# Side-chain replacements in a minibinder against a peptidase M15A domain

The target is the Peptidase M15A C-terminal domain-containing protein.

Target sequence: MVISEHLTLAELIRSESAKRNGIANMPPPEHIANLKLLAEHIFEPIRANFRCPIIISSGYRSKELNAVIGGSNTSQHSLGQAIDIDMDSTTYDVTNADVFNFIKDKLPFDQLIWEFGNILNPFWVHVSYSDRHRRQILKATKINGSTQYKTY

Starting binder sequence: QKRPMDEEDAKALFKYIAKKNGSDTVTLAQLLENLPSLAAKHGYSEIDAEFLIKFMLRKSDDHDSDFVWNAKITEAQFLKQFREFRRYRRR

Backbone model:
Amino acid sequence: MVISEHLTLAELIRSESAKRNGIANMPPPEHIANLKLLAEHIFEPIRANFRCPIIISSGYRSKELNAVIGGSNTSQHSLGQAIDIDMDSTTYDVTNADVFNFIKDKLPFDQLIWEFGNILNPFWVHVSYSDRHRRQILKATKINGSTQYKTY
Amino acid sequence: QKRPMDEEDAKALFKYIAKKNGSDTVTLAQLLENLPSLAAKHGYSEIDAEFLIKFMLRKSDDHDSDFVWNAKITEAQFLKQFREFRRYRRR
Repeated sequence: MVISEHLTLAELIRSESAKRNGIANMPPPEHIANLKLLAEHIFEPIRANFRCPIIISSGYRSKELNAVIGGSNTSQHSLGQAIDIDMDSTTYDVTNADVFNFIKDKLPFDQLIWEFGNILNPFWVHVSYSDRHRRQILKATKINGSTQYKTY
Repeated sequence: QKRPMDEEDAKALFKYIAKKNGSDTVTLAQLLENLPSLAAKHGYSEIDAEFLIKFMLRKSDDHDSDFVWNAKITEAQFLKQFREFRRYRRR
């Protein structure tokens, strides 16, 4: 299934944890609709700006999959409203920080997170799109084995 | 600019964290939490050491998993991952 010009459902649902645990990780029609809006307002503008493939490290996570991997029970990944982007495995001259700053400055995100890393580059970027339009910008760190979020 | 971690730095990092927690294992979360102070103390690049942690995290495919961040890692497992990381050429 095609979600947008440069994005397929297969890319969004891909998970080795789902395979290991026998989880289908299939979004219902309402979550597919959310993924299409996320792709239109967030993914495709990023792709157009940087003119290279944009690598999704985590996409849709059904409630079952999300629970298995220890994700938050309120995760927007489970609503088809969020993706994690990680450019570090590529040879393209585009960093996760570049992607983060473009989203922050130009796109209509709901939540945007600088995930771990250092002051120069996050390990990956979390971005969501929804009717809430909070424009919430956070930084994640590890403290005593748990993730802590601060305002960016 | 500070130097990359070598294998002796990796051993020292592991031993410090394992001892601090009263254990013979470490977790990726513990490594990340202690990295700034140990890099400064031993004079290696914090950025290089963070790439090691990310390299180890990626091997699970679900990089934001609480289970991956808190899985117990032995010294032998850690050093094996460190040597693979150095061959990967990625800092």

All structures and binding effects described here are computational predictions, with no experimental measurement behind them.

Round 1. The starting design, the first reference, receives L32G+E50G+R58N+D61Y. Binder L32, in helix 2, packs against target F116 and K142. In helix 3, E50 contacts target F123 and hydrogen-bonds to N118, while R58 grazes D86, D88 and S89. Loop residue D61 lies against the like-charged target E16. The set is a large predicted loss and is dropped. No reliable pose emerges, possibly because the glycines remove packing and loosen their helices.

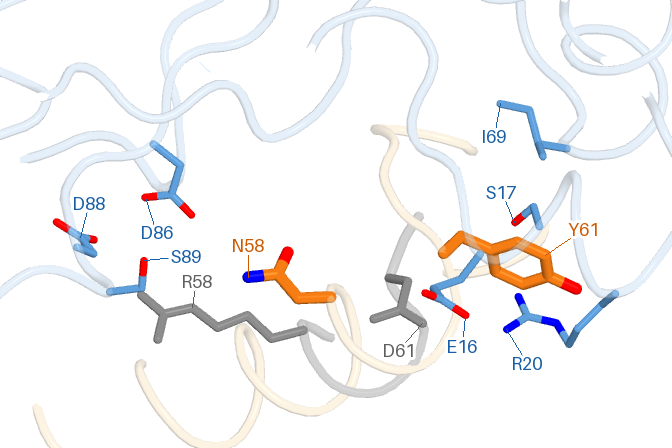
Binder D61Y and R58N with target E16, S17, D86 and D88, showing old side chains in gray, new ones in orange and target residues in blue. Throughout, dashed lines are the polar contacts of just the one model drawn; the text counts only contacts that most of the models share.

Round 2. The replacements are D9L+E50Y+H63D+D66E. Binder D9, in helix 1, has no lasting target contact, and E50 meets target N118 and F123. Loop residue H63 hydrogen-bonds to target S57 and packs against D84 and W124, while D66, in helix 4, skims I69, G70 and K142. The variant outperforms the reference in silico and replaces it. Binder Y50 rests on target G117, N118 and F123, and E66 forms a salt bridge with K142 and a hydrogen bond to T147. D63 only brushes target S57, and L9 makes no stable contact. The aromatic surface and glutamate's longer reach are plausible contributors, but neither is tested alone.

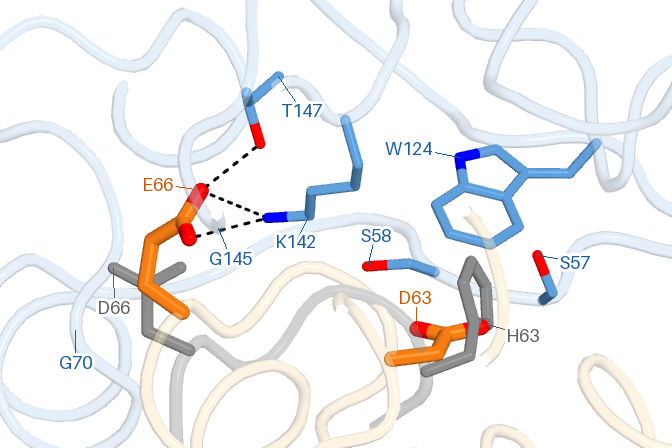
Binder H63D and D66E with target S57, W124, K142 and T147.

Round 3. E33M alters a helix 2 glutamate that lies along target K142, I143 and N144 and hydrogen-bonds to the backbone of N144 and G145. The replacement is expected to hurt greatly and is not kept. Methionine makes only glancing contact, and binder L32 loses its packing on target F116. Although similar in length, methionine probably cannot substitute for a carboxylate that accepts backbone hydrogen bonds.

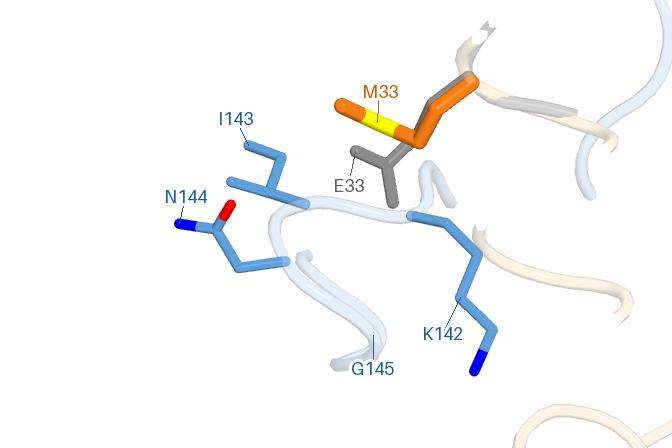
Binder E33M with target K142, I143, N144 and G145.

Round 4. I53F places an aromatic ring in helix 3, where isoleucine packs against target F123. The result is a large predicted loss, so I53 stays. The ring scarcely reaches F123, although binder Y50 gains hydrogen bonds to target D88 and N121. The bulkier residue may disturb the fit around F123.

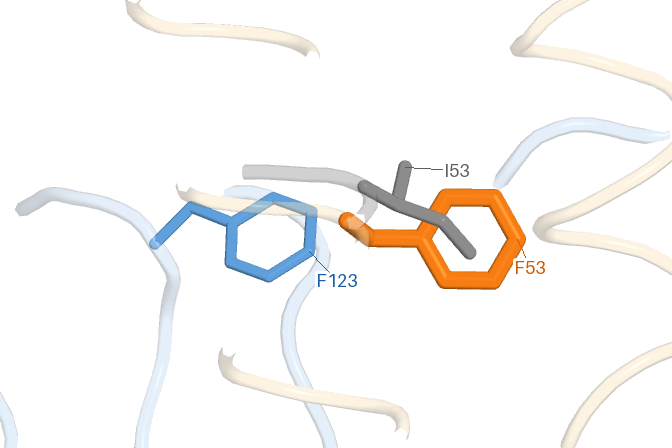
Binder I53F with target F123.

Round 5. S65G removes a loop side chain that touches target I69 and hydrogen-bonds to its backbone. This is expected to help, and the variant becomes the reference. Glycine has little contact with I69, but binder D63 now hydrogen-bonds to the backbone of target S17 and, through its own backbone, to S58 and R61. Glycine's conformational freedom likely lets the loop settle into a better arrangement, outweighing the lost bond.

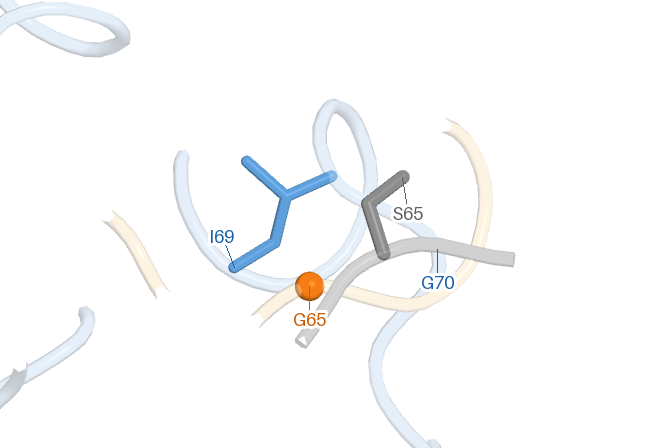
Binder S65G with target I69 and G70.

Round 6. The next variant carries I47M+Y50H+L57M+N70G. In helix 3, I47 grazes target N118, Y50 covers G117, N118 and F123, and L57 packs against W124. N70, in helix 4, hydrogen-bonds to the backbone of target G145. The variant underperforms badly in silico and is discarded. Its placement on the target is uncertain. Weaker packing and the loss of the asparagine side chain may both contribute.

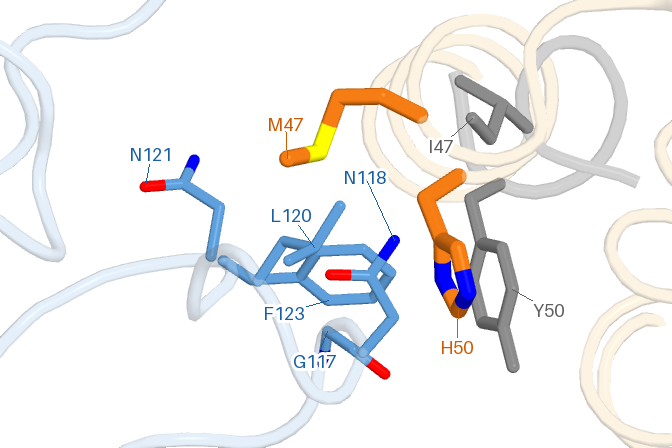
Binder Y50H and I47M with target G117, N118, L120 and F123.

Round 7. E33A truncates the glutamate that engages target K142 through G145. A predicted loss follows, and E33 is retained. Alanine holds no stable contact, and binder D63 loses its backbone bond to target R61. Together with E33M, this suggests that the site needs glutamate's polar end, whatever the size of a nonpolar substitute.

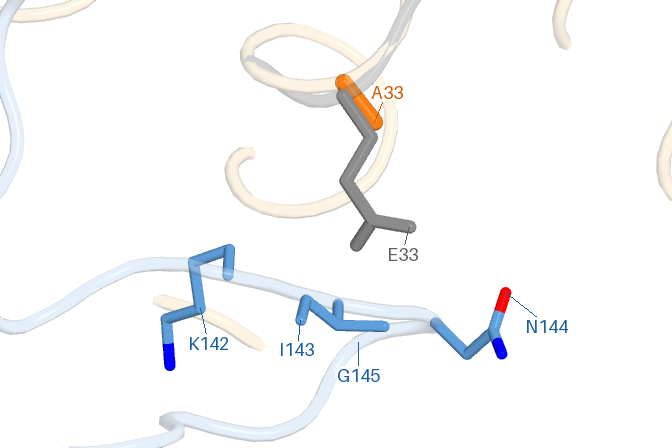
Binder E33A with target K142, I143, N144 and G145.

Round 8. E33D+Y50A+D62N+D63L changes both helical and loop positions. Binder E33 bonds to the backbone of target N144 and G145, Y50 covers G117, N118 and F123, and D62 skims E16 and S57. D63 hydrogen-bonds to target S15, S17, S58 and R61. The combination is expected to hurt severely and is set aside. Binder D33, A50 and L63 keep only marginal contacts, N62 has none that persists, and D64 loses its hold on target S57, S58 and D84. Aspartate may be too short at 33, and leucine's side chain cannot hydrogen-bond, but the individual effects are unresolved.

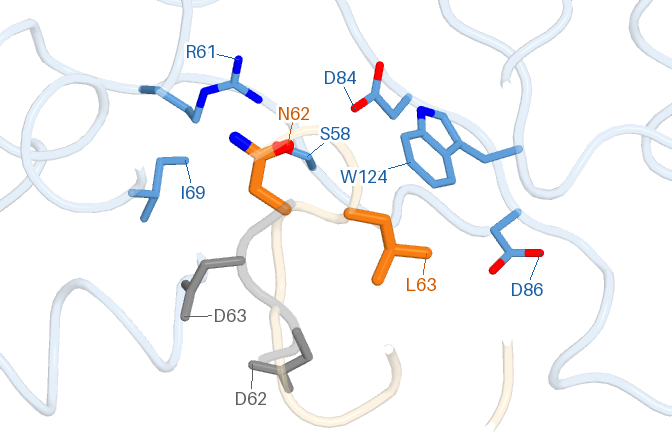
Binder D63L and D62N with target S58, R61, I69 and W124, the old binder superimposed on the new pose.

Round 9. In A29E+E33A+L57I+D62E, the helix 2 residue A29 sits against target K142 and G145, beside the contacts of binder E33. L57 rests on target W124, and D62 lightly touches E16 and S57. This is a large predicted loss, and the reference stands. No dependable pose is found. E33A is already unfavorable alone, and crowding at 29 may add to its effect.

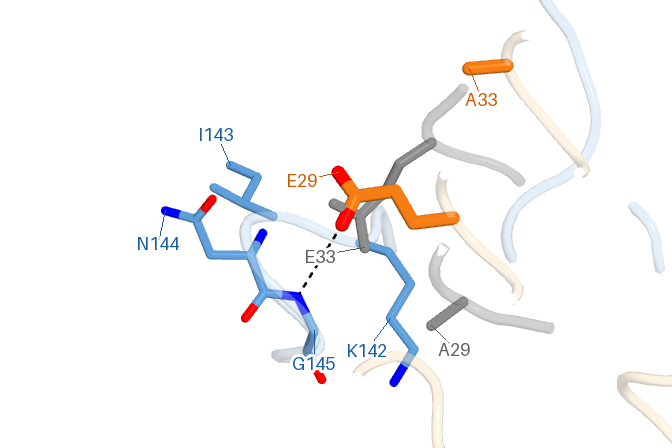
Binder A29E and E33A with target K142, I143, N144 and G145.

Round 10. E8A replaces a helix 1 glutamate with no persistent target contact. The variant performs about as well as the reference in silico and is not adopted. Alanine also stays clear of the target, consistent with a position that contributes little to the interface.

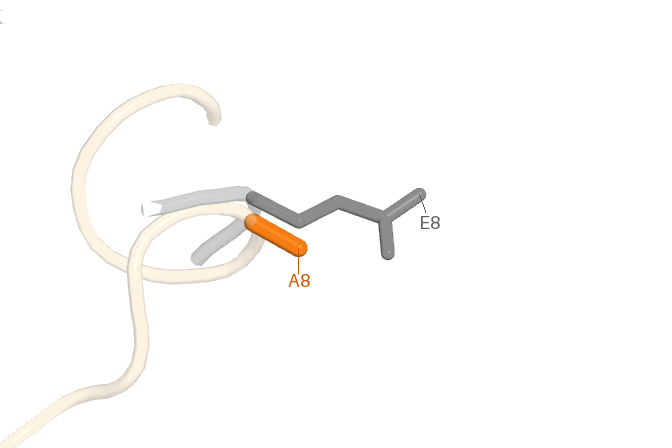
Binder E8A, with no target residue near enough to be drawn.

Round 11. A29S adds a hydroxyl to the small side chain lying against target K142 and G145. It is expected to hurt, so alanine remains. Serine keeps the same packing, while binder D63 loses its hydrogen bonds to target S15 and S17. Binder D62 bonds to S17 instead, and D64 forms a salt bridge with target R61. The local contacts do not explain this distant rearrangement.

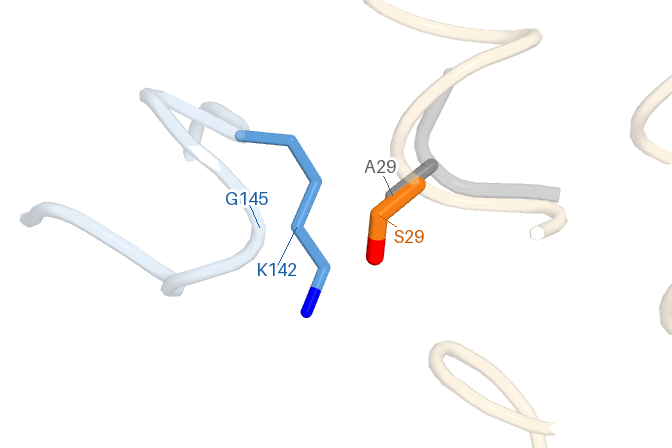
Binder A29S with target K142 and G145.

Round 12. The replacements are E33T+D63N+D64W+G65V. Binder E33 engages target K142 through G145, and D63 bonds to S15, S17, S58 and R61. Loop residue D64 hydrogen-bonds to target S57 and packs against S58, W124 and the like-charged D84, while G65 brushes I69. The variant falls far below the reference in silico and is dropped. Binder T33 only grazes target K142, and W64 only grazes W124. N63 switches to hydrogen bonds with target S57 and D84, V65 packs against I69, and E66 loses its backbone bond to I69. The loop appears to reorganize, although the loss of E33 could itself explain much of the result.

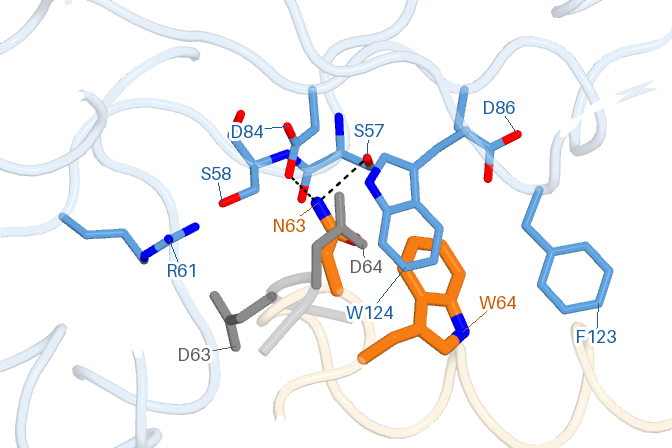
Binder D63N and D64W with target S57, S58, D84 and W124.

Round 13. D63Q lengthens and neutralizes the loop residue that bonds to target S15, S17, S58 and R61. It underperforms in silico, and D63 is kept. Glutamine lies against target W124 instead. Binder D64 leaves target S57, S58 and D84 for a salt bridge with R61, and binder D62 picks up S17 and I69. A short carboxylate probably suits the serine hydroxyls and holds the loop in register.

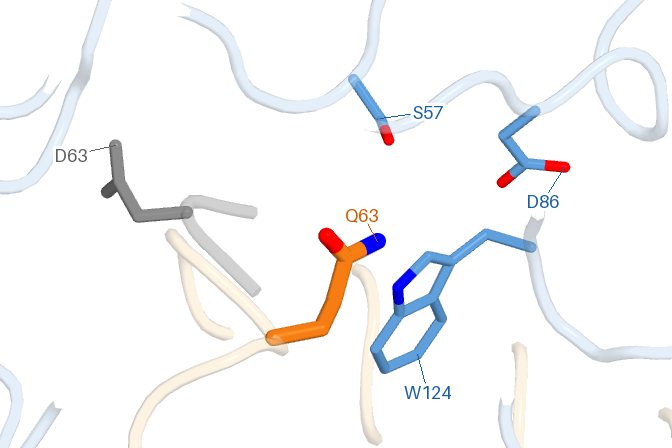
Binder D63Q with target S57, D86 and W124, the old binder superimposed on the new pose.

Round 14. A29R+E33A+I53L+R58E alters helices 2 and 3. Binder A29 and E33 contact target K142 and G145, I53 packs against F123, and R58 forms a salt bridge with D86. The predicted loss is large, and the set is not carried forward. The model gives no trustworthy pose. Beyond the cost of E33A, charge repulsion is plausible, since binder R29 would face target K142 and E58 would face D86.

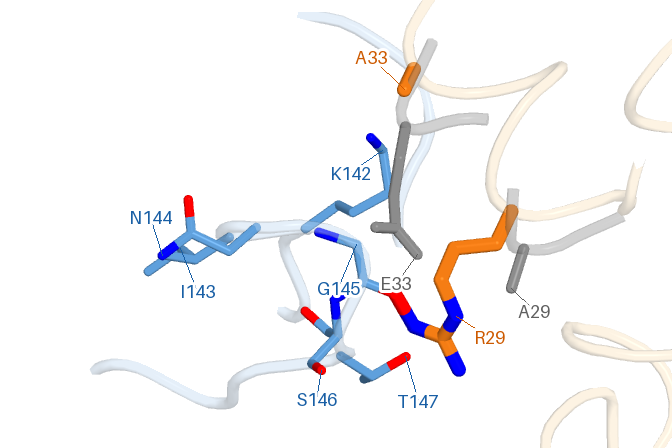
Binder E33A and A29R with target K142, I143, N144 and G145.

Round 15. F67Y adds a hydroxyl to a helix 4 ring that packs against target V68, I69 and G70, at a position whose backbone bonds to that of I69. The predicted effect is neutral, and the reference is unchanged. Tyrosine preserves these contacts, suggesting that the hydroxyl is tolerated but adds little.

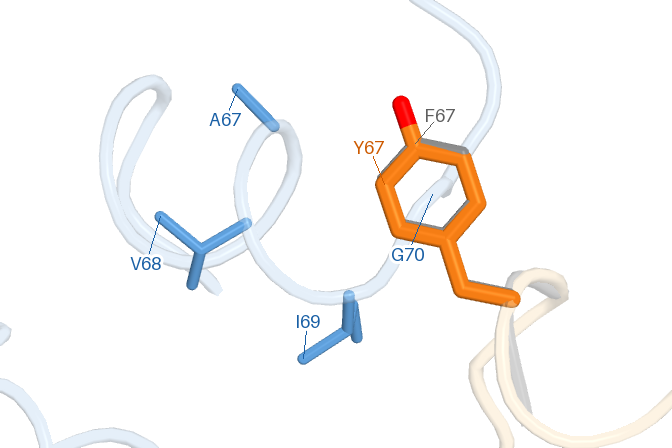
Binder F67Y with target A67, V68, I69 and G70.

The best design is the round 5 variant, carrying D9L+E50Y+H63D+S65G+D66E. It far outperforms the starting design in silico, and its interface is modelled with confidence.

Final binder sequence: QKRPMDEELAKALFKYIAKKNGSDTVTLAQLLENLPSLAAKHGYSEIDAYFLIKFMLRKSDDDDGEFVWNAKITEAQFLKQFREFRRYRRR

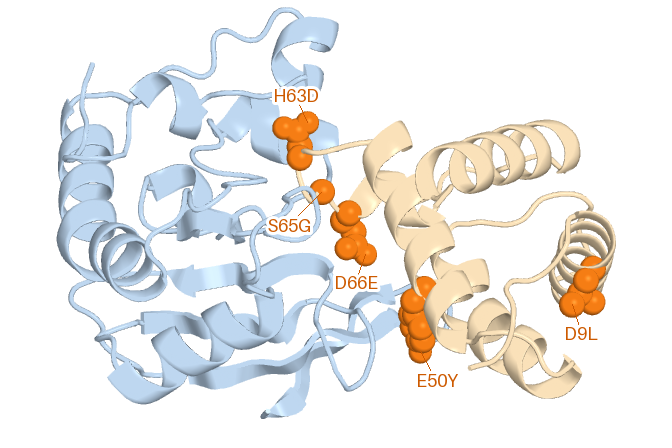
The final complex, with the target in pale blue, the binder in pale orange and side chains that differ from the start as orange spheres.

Against this target, the predictions favor glutamate at binder position 33 to hydrogen-bond with the backbone of target N144 and G145, with alanine nearby at 29. They favor a loop with aspartate at 63, facing target S15 and S17, and glycine at 65. Target F116, F123 and W124 are covered by the hydrophobic and aromatic binder residues L32, Y50, I53, L57 and W69, while phenylalanine or tyrosine at 67 suits target V68 through G70. Binder K54 and R58 complement the acidic patch at target D86 and D88, and E66 pairs with target K142, though these roles are not tested singly. The single replacements to avoid are methionine or alanine at 33, phenylalanine at 53, serine at 29 and glutamine at 63.